User: What is the starting design, and how does it sit on its target, a Clostridium HNH endonuclease?
Target sequence: MSEKYCNECGTSYGVELHHIMSRKQLKPLEDCKHNHVNLCYNHHRDHKTGIHHNRKLYLKYRLIFQNYLEMHLLKDYLTREEIKAVLEIKDKPLDRLLKSITMHKGKYAREDVIIKCMADKKVTEDEILELEL
Starting binder: MTEFDRELLEELLEAIRKLRELVKSTDDPEEKRKYAKRAAIFMMSQEAVDSDESEEEREYARRKLKEIKEAKDRGDYDRFFDLLEDLVKIELR

Here is the predicted structure of the unmutated complex.
């Protein structure tokens, strides 16, 4: 608890948990630890530098979460249990997440899962280019 | 490098290794190209979130990217994946 560090700058001062995909955007991933990041006041709540007011920082963490999904959902089609192992969430939230995704022979297409986990809006190529600038 | 940054690079390396195994497990040239392309995209996406690279690191990566692209284009996937893994391992040191 007292050993939490800001993922952006490494300070231990004023560190809070931030949800990359907010509970309003995607409730089923509330307890997904890969959807969590620790951020200090400067990178979380500050009115200029905090993630709620800094578009590059916002896009950076959305891309970090998207990269996690892309890297761990490697098969074109995945079973429910494979998806559960990657997201590490309980059965009820997982069922809520997956209920709108069409199955193909009992499996879920990786792209549909990733898009759903990104609240139907992946980080685009233009947004990735924006980060590089 | 933060512990978080190290974990991201370790996850990248593991994903690249898994894609390498998928390339070895198929005889379909189109599937091989798909998995190799995915590995290249993972590398580029991770570079987009890494703002701490020195100019020396960028120059080294640029030279290696040419070798990586040439290996991918000729279907030399052993060299392609060797080069990708080496780039990530250098960052992990």
């Amino acid at each position: 608890m007292s050993e939490k560090y800001c993922n952006e700058c490494g300070t231990s001062y004023g560190v809070e948990l931030h949800h990359i995909m907010s509970r309003k955007q995607l409730k089923p991933l509330e307890d997904c630890k890969h959807n969590h990041v620790n951020l200090c006041y400067n990178h979380h709540r500050d009115h200029k530098t905090g993630i709620h007011h800094n578009r590059k920082l916002y896009l950076k963490y959305r891309l970090i979460f998207q990269n996690y999904l892309e890297m761990h959902l490697l098969k074109d089609y995945l079973t429910r249990e494979e998806i559960k192992a990657v997201l590490e969430i309980k059965d009820k939230p997982l069922d809520r997440l997956l209920k709108s995704i069409t199955m193909h022979k009992g499996k879920y297409a990786r792209e549909d899962v990733i898009i759903k986990c990104m609240a139907d809006k992946k980080v685009t190529e233009d947004e990735i280019l924006e980060l590089e600038l | 490098m933060t512990e978080f940054d190290r974990e991201l690079l370790e996850e990248l390396l593991e994903a690249i290794r898994k894609l390498r195994e998928l390339v070895k497990s198929t005889d379909d040239p189109e599937e091989k190209r798909k998995y190799a392309k995915r590995a290249a995209i993972f590398m580029m996406s991770q570079e987009a979130v890494d703002s701490d690279e020195s100019e020396e690191e960028r120059e080294y990566a640029r030279r290696k990217l040419k070798e990586i692209k040439e290996a991918k284009d000729r279907g030399d996937y052993d060299r392609f994946f060797d080069l990708l893994e080496d780039l990530v391992k250098i960052e992990l040191r």

Expert: It is a 93-residue helical minibinder. All structures and outcomes here are computed, not measured. On binder helix 1, Phe4 and Leu8 meet target Ile64, Leu12 and Ala15 meet Met71, and Lys18 and Leu19 meet Leu74. On helix 2, Phe42 covers target Glu70, Met71 and Leu74, Val49 rests against Lys60, Leu63 and Ile64, and Lys34 and Arg38 form salt bridges with Asp76.

User: What happens with the binder mutations Glu11 to Asp, Phe42 to Leu and Ser45 to Ala?

Expert: Predicted affinity decreases sharply, and no reliable pose emerges. In the parent, the best design so far, Glu11 lies against target Tyr68 and His72, while Ser45 only grazes Asn67. Losing the broad Phe42 ring over target Met71 may matter, but the mutations cannot be separated.

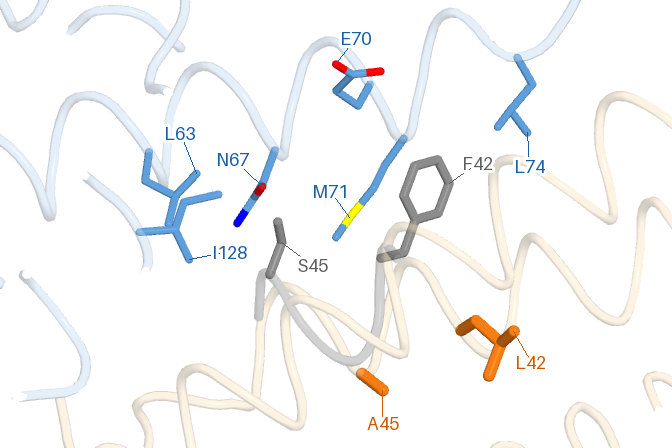
Phe42 to Leu and Ser45 to Ala, overlaid on the parent's pose near target Asn67, Met71 and Leu74, with old side chains gray, new ones orange and target residues blue. Throughout, dashed lines are the polar contacts of just the one model drawn; a bond that most other predictions lack is treated as absent in the text.

User: And Phe4 to Ile, Arg38 to Met and Ala48 to Phe?

Expert: Again predicted affinity decreases steeply, with no dependable placement. Methionine cannot reproduce Arg38's salt bridge to target Asp76 or its hydrogen bond to the Leu74 backbone. Phe4 also loses its ring beside target Ile64, and position 48 gains bulk near Ile128.

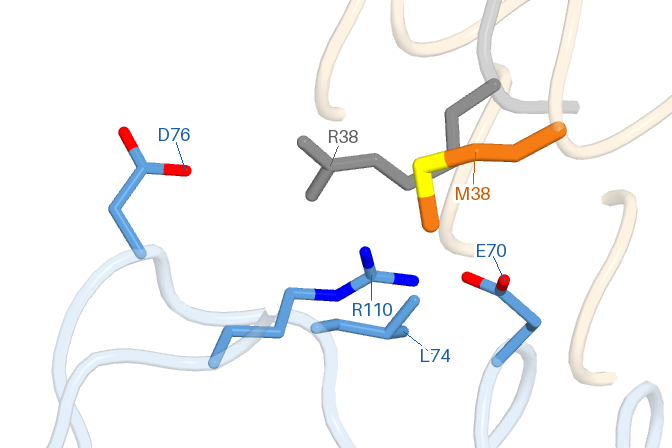
Arg38 to Met, with target Leu74, Asp76 and Arg110.

User: What about Asp5 to Met and Gln46 to Asn?

Expert: Predicted affinity increases, making this variant the parent. Position 5 has no stable target contact either way, and position 46 still only brushes target Asn67. Ser45 now touches target Leu63, but the contacts hardly explain the gain.

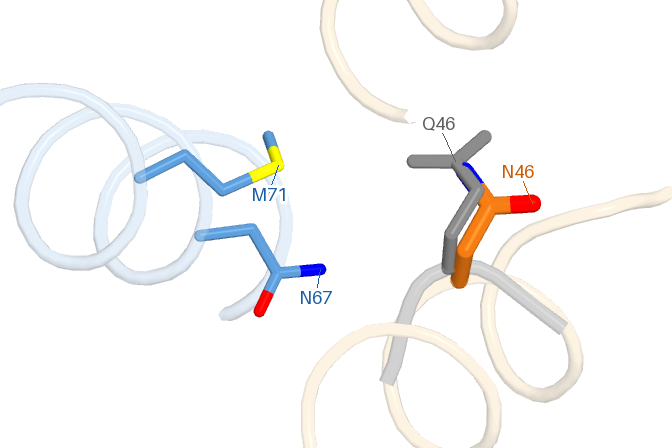
Gln46 to Asn, with target Asn67 and Met71.

User: How do Ala15 to Lys and Ser51 to Thr fare?

Expert: They bring a large decrease in predicted affinity. Thr51 hydrogen-bonds to target Lys60, which serine only skimmed, and Lys15 reaches beyond Met71 to His72. Despite these additions, a long, charged side chain may suit the greasy methionine less well than alanine does.

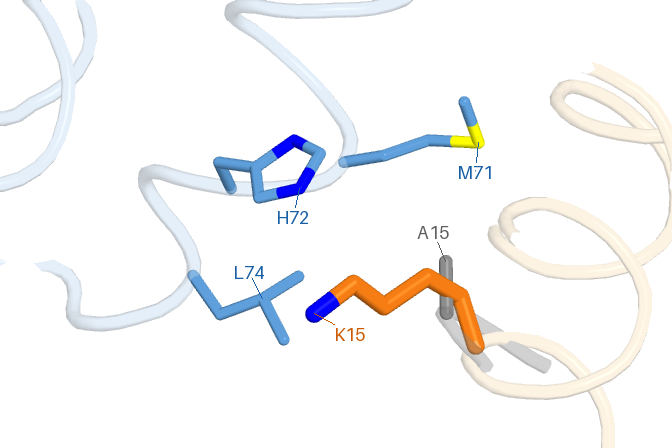
Ala15 to Lys, with target Met71, His72 and Leu74.

User: What of Tyr35 to Trp, Ala40 to Leu and Glu91 to Leu?

Expert: Predicted affinity increases greatly, and this becomes the parent. Tyr35 had no lasting contact, whereas the larger tryptophan lies against target Leu74 and Lys75, plausibly burying more nonpolar surface. Asn46 settles onto target Asn67 and Met71, though Arg38 loses its backbone hydrogen bond. Neither new leucine engages the target, but either could help indirectly.

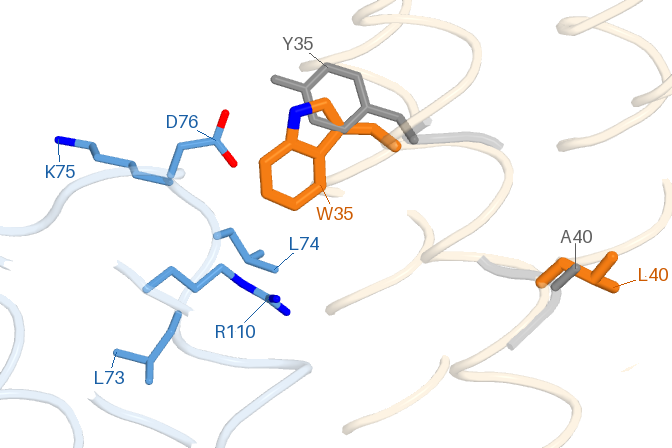
Tyr35 to Trp and Ala40 to Leu, with target Leu74, Lys75 and Asp76.

User: And Ser51 to Thr with Leu84 to Ala?

Expert: Predicted affinity decreases. Ser51 already hydrogen-bonds to target Lys60 in this parent, and threonine does likewise. Position 84 is off the interface, so shrinking it may loosen the binder's fold. Ser45 and Asn46 both lose their hold on target Asn67.

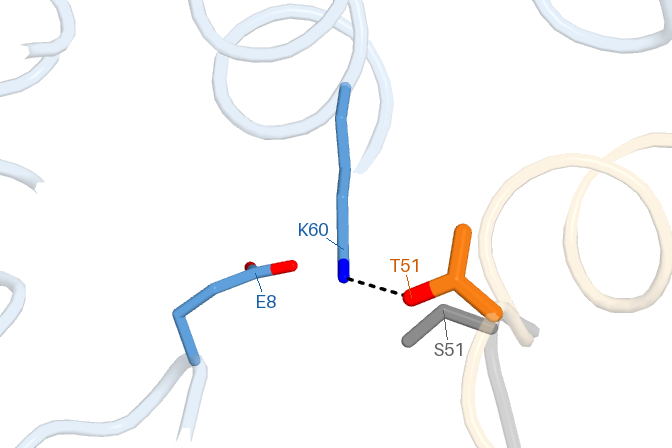
Ser51 to Thr, with target Glu8 and Lys60.

User: Suppose Ala15 to Lys, Phe42 to Leu and Ser51 to Thr are combined?

Expert: The decrease in predicted affinity is large, and the pose is uncertain. Ala15 and Phe42 both touch target Met71 in the parent, so adding charge and removing a ring there may spoil that patch.

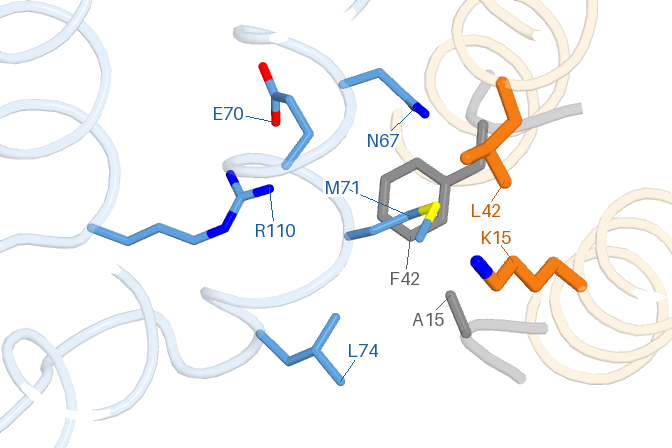
Phe42 to Leu and Ala15 to Lys, with target Glu70, Met71 and Leu74.

User: What do Glu11 to Phe and Phe42 to Val do?

Expert: Predicted affinity decreases markedly. The binder shifts, and Phe11 covers target Asn67, Tyr68, Met71 and His72, where glutamate made only glancing contact. Val42 meets target Asn67 and Met71 but leaves Glu70 and Leu74. The new ring apparently cannot compensate for the old one.

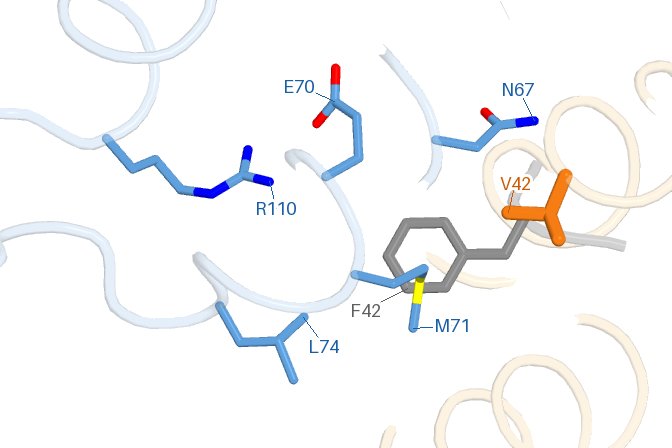
Phe42 to Val, with target Asn67, Glu70, Met71 and Leu74.

User: How about Glu11 to Tyr, Leu12 to Ile and Ser45 to Gln?

Expert: Predicted affinity decreases heavily, leaving no trustworthy pose. In the parent, Leu12 touches target Met71 and Ser45 makes a backbone hydrogen bond with Asn67. Bulkier or differently branched side chains might disturb that fit, but the cause is unresolved.

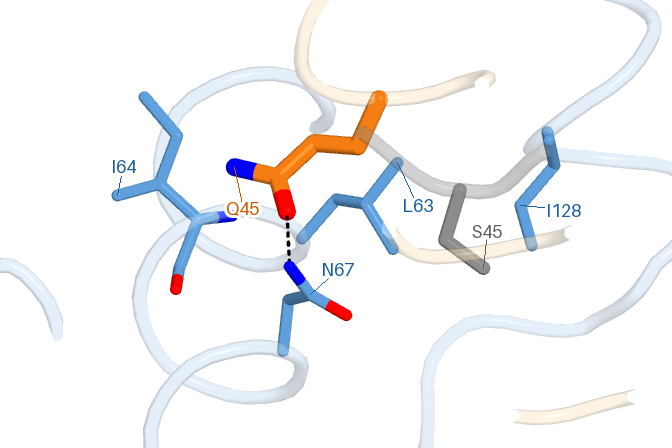
Ser45 to Gln, with target Leu63, Ile64 and Asn67.

User: And Leu22 to Ile, Met44 to Phe and Ser45 to Asn?

Expert: Predicted affinity is essentially unchanged, so the parent stays. Positions 22 and 44 remain marginal, near target Leu74 and Glu132 respectively. Asn45 keeps the bond with target Asn67 and adds contact with Leu63, perhaps offsetting the contacts Asn46 loses.

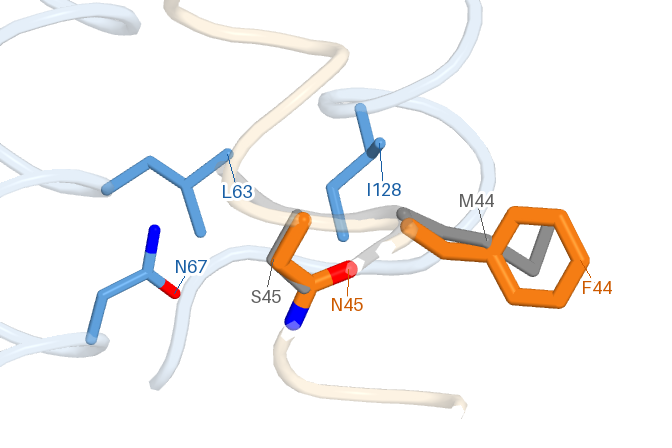
Ser45 to Asn and Met44 to Phe, with target Leu63, Asn67 and Ile128.

User: What follows from Arg38 to Ile, Phe42 to Trp and Val49 to Tyr?

Expert: A decrease in predicted affinity. Ile38 touches target Glu70 and Met71 but gives up the Asp76 salt bridge. Trp42 trades target Glu70 and Leu74 for Asn67, and Tyr49 loses Leu63. Larger rings seem not to ensure a better fit.

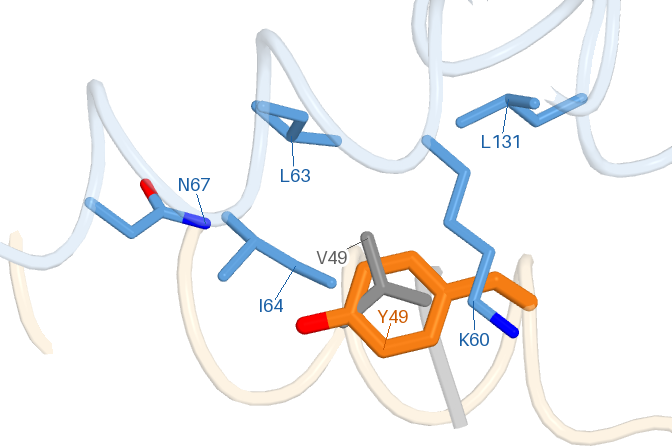
Val49 to Tyr, with target Lys60, Leu63 and Ile64.

User: What about Ala15 to Lys with Met44 to Ile?

Expert: Predicted affinity decreases here. Position 44 stays peripheral, while Lys15 again extends to target His72. Leu12 loses target Met71 and Trp35 loses Lys75, suggesting that lysine may displace useful packing.

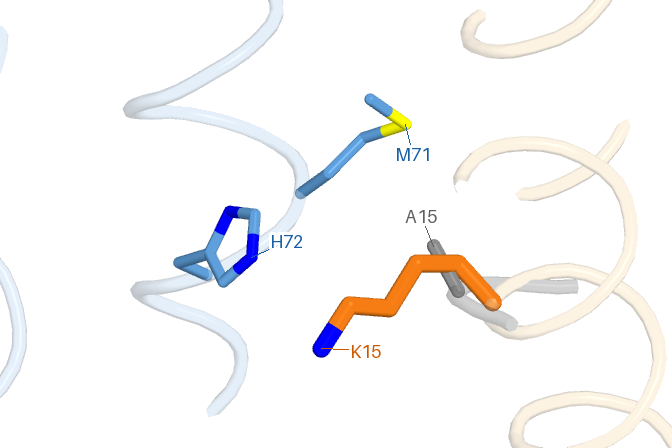
Ala15 to Lys, with target Met71 and His72.

User: And Asp50 to Gln with Ser51 to Thr?

Expert: This pair increases predicted affinity and is carried forward. Position 50 holds no target contact before or after, and Thr51 preserves the hydrogen bond to target Lys60. Met5 gains contact with that lysine, while Phe4 leaves target Tyr61. Thr51 also appears in weaker-scoring variants, so removing the charge at 50 may matter, though the contacts do not show why.

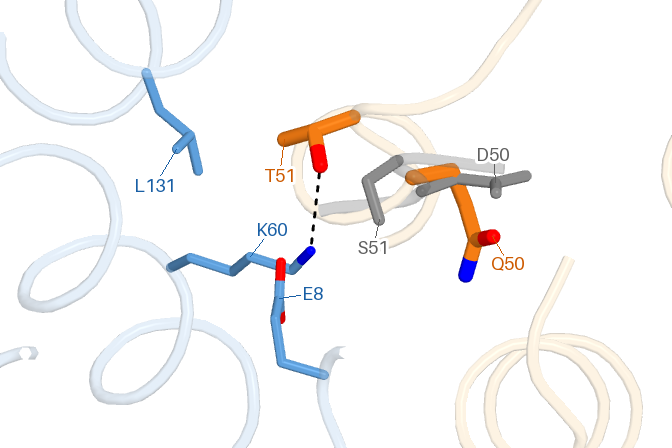
Ser51 to Thr and Asp50 to Gln, with target Glu8, Lys60 and Leu131.

User: How do Lys18 to Arg and Leu19 to Val compare?

Expert: Predicted affinity holds about level, and the parent is retained. Arginine lies against target Leu74 as lysine did, while the shorter valine scarcely reaches it. This edge appears tolerant of conservative changes.

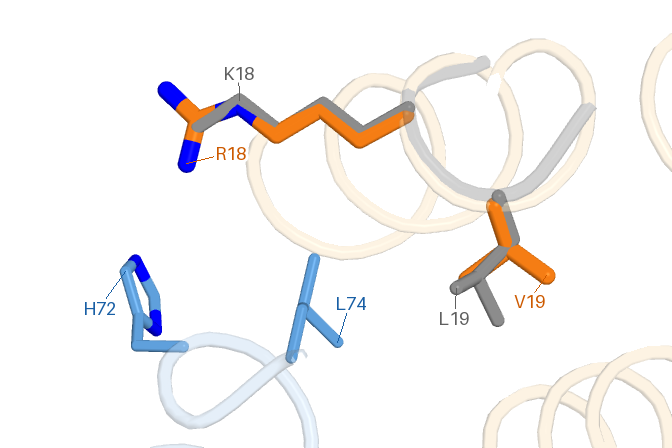
Lys18 to Arg and Leu19 to Val, with target His72 and Leu74.

User: What happens with Ala15 to Leu, Phe42 to Tyr and Ala48 to Met?

Expert: Predicted affinity decreases by a wide margin. Tyr42 hydrogen-bonds to target Arg110 and the Glu70 backbone but leaves Leu74. Leu15 adds contact with target Leu74, and Met48 with Ile128, while Lys18 and Ser45 lose their partners. The extra bulk may crowd the interface.

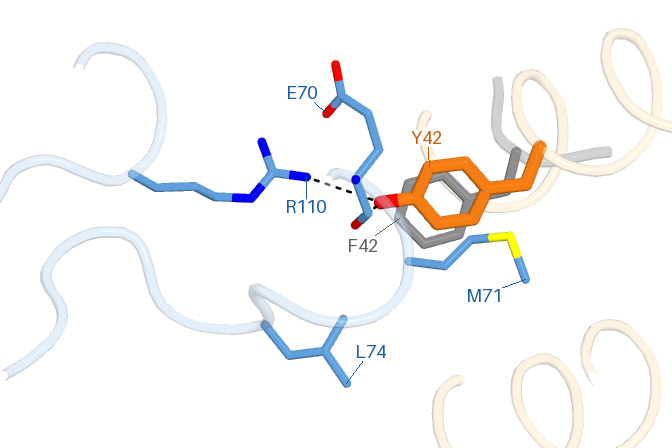
Phe42 to Tyr, with target Glu70, Met71, Leu74 and Arg110.

User: And Arg38 to Glu with Phe42 to Lys?

Expert: There is a steep decrease in predicted affinity, with no credible pose. Glutamate would likely repel target Asp76, arginine's former partner, and lysine would put charge against nonpolar Met71 and Leu74.

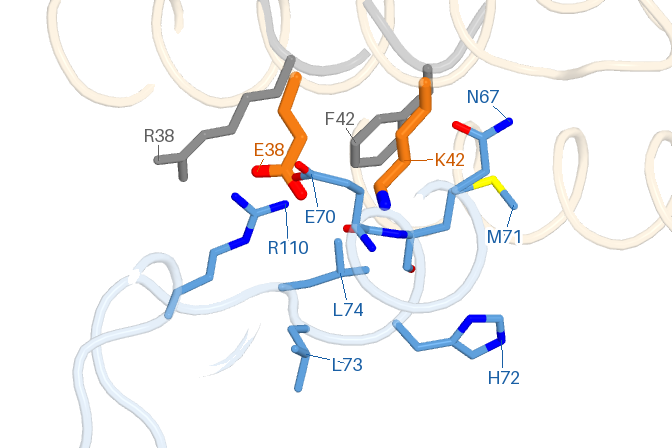
Phe42 to Lys and Arg38 to Glu, overlaid on the parent's pose near target Glu70, Met71, Leu74 and Arg110.

User: Which design comes out best?

Expert: The one combining Met5, Trp35, Leu40, Asn46, Gln50, Thr51 and Leu91. Its predicted affinity is far above the start's, and its interface is modelled confidently.
Final binder: MTEFMRELLEELLEAIRKLRELVKSTDDPEEKRKWAKRALIFMMSNEAVQTDESEEEREYARRKLKEIKEAKDRGDYDRFFDLLEDLVKILLR

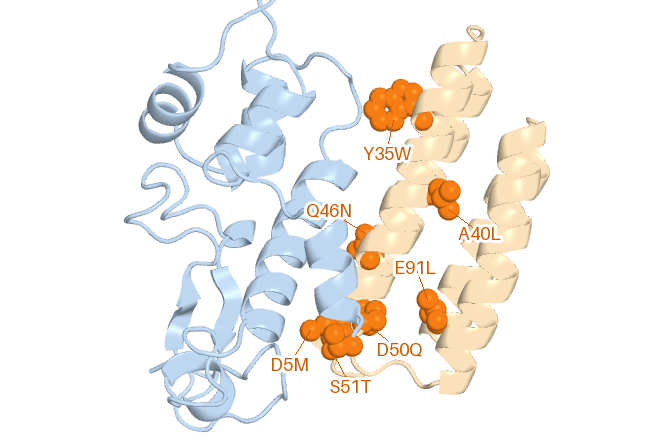
The final complex, with the target pale blue, the binder pale orange and side chains differing from the start as orange spheres.

User: What does this target want from a binder?

Expert: The predictions favor nonpolar cover for target Met71 and Leu74: phenylalanine at binder position 42, leucine at 12, a small alanine at 15 and tryptophan at 35. They also favor positive side chains at 34 and 38 for target Asp76, and hydrophobic Phe4, Leu8 and Val49 around target Ile64. Compact polar residues at 45 and 46 suit target Asn67, and a hydroxyl at 51 suits target Lys60.

They argue against replacing Phe42 or Arg38, or enlarging Ala15, since every variant doing so has lower predicted affinity, even when it adds contacts. The mutations always come in groups, so each individual preference remains an inference.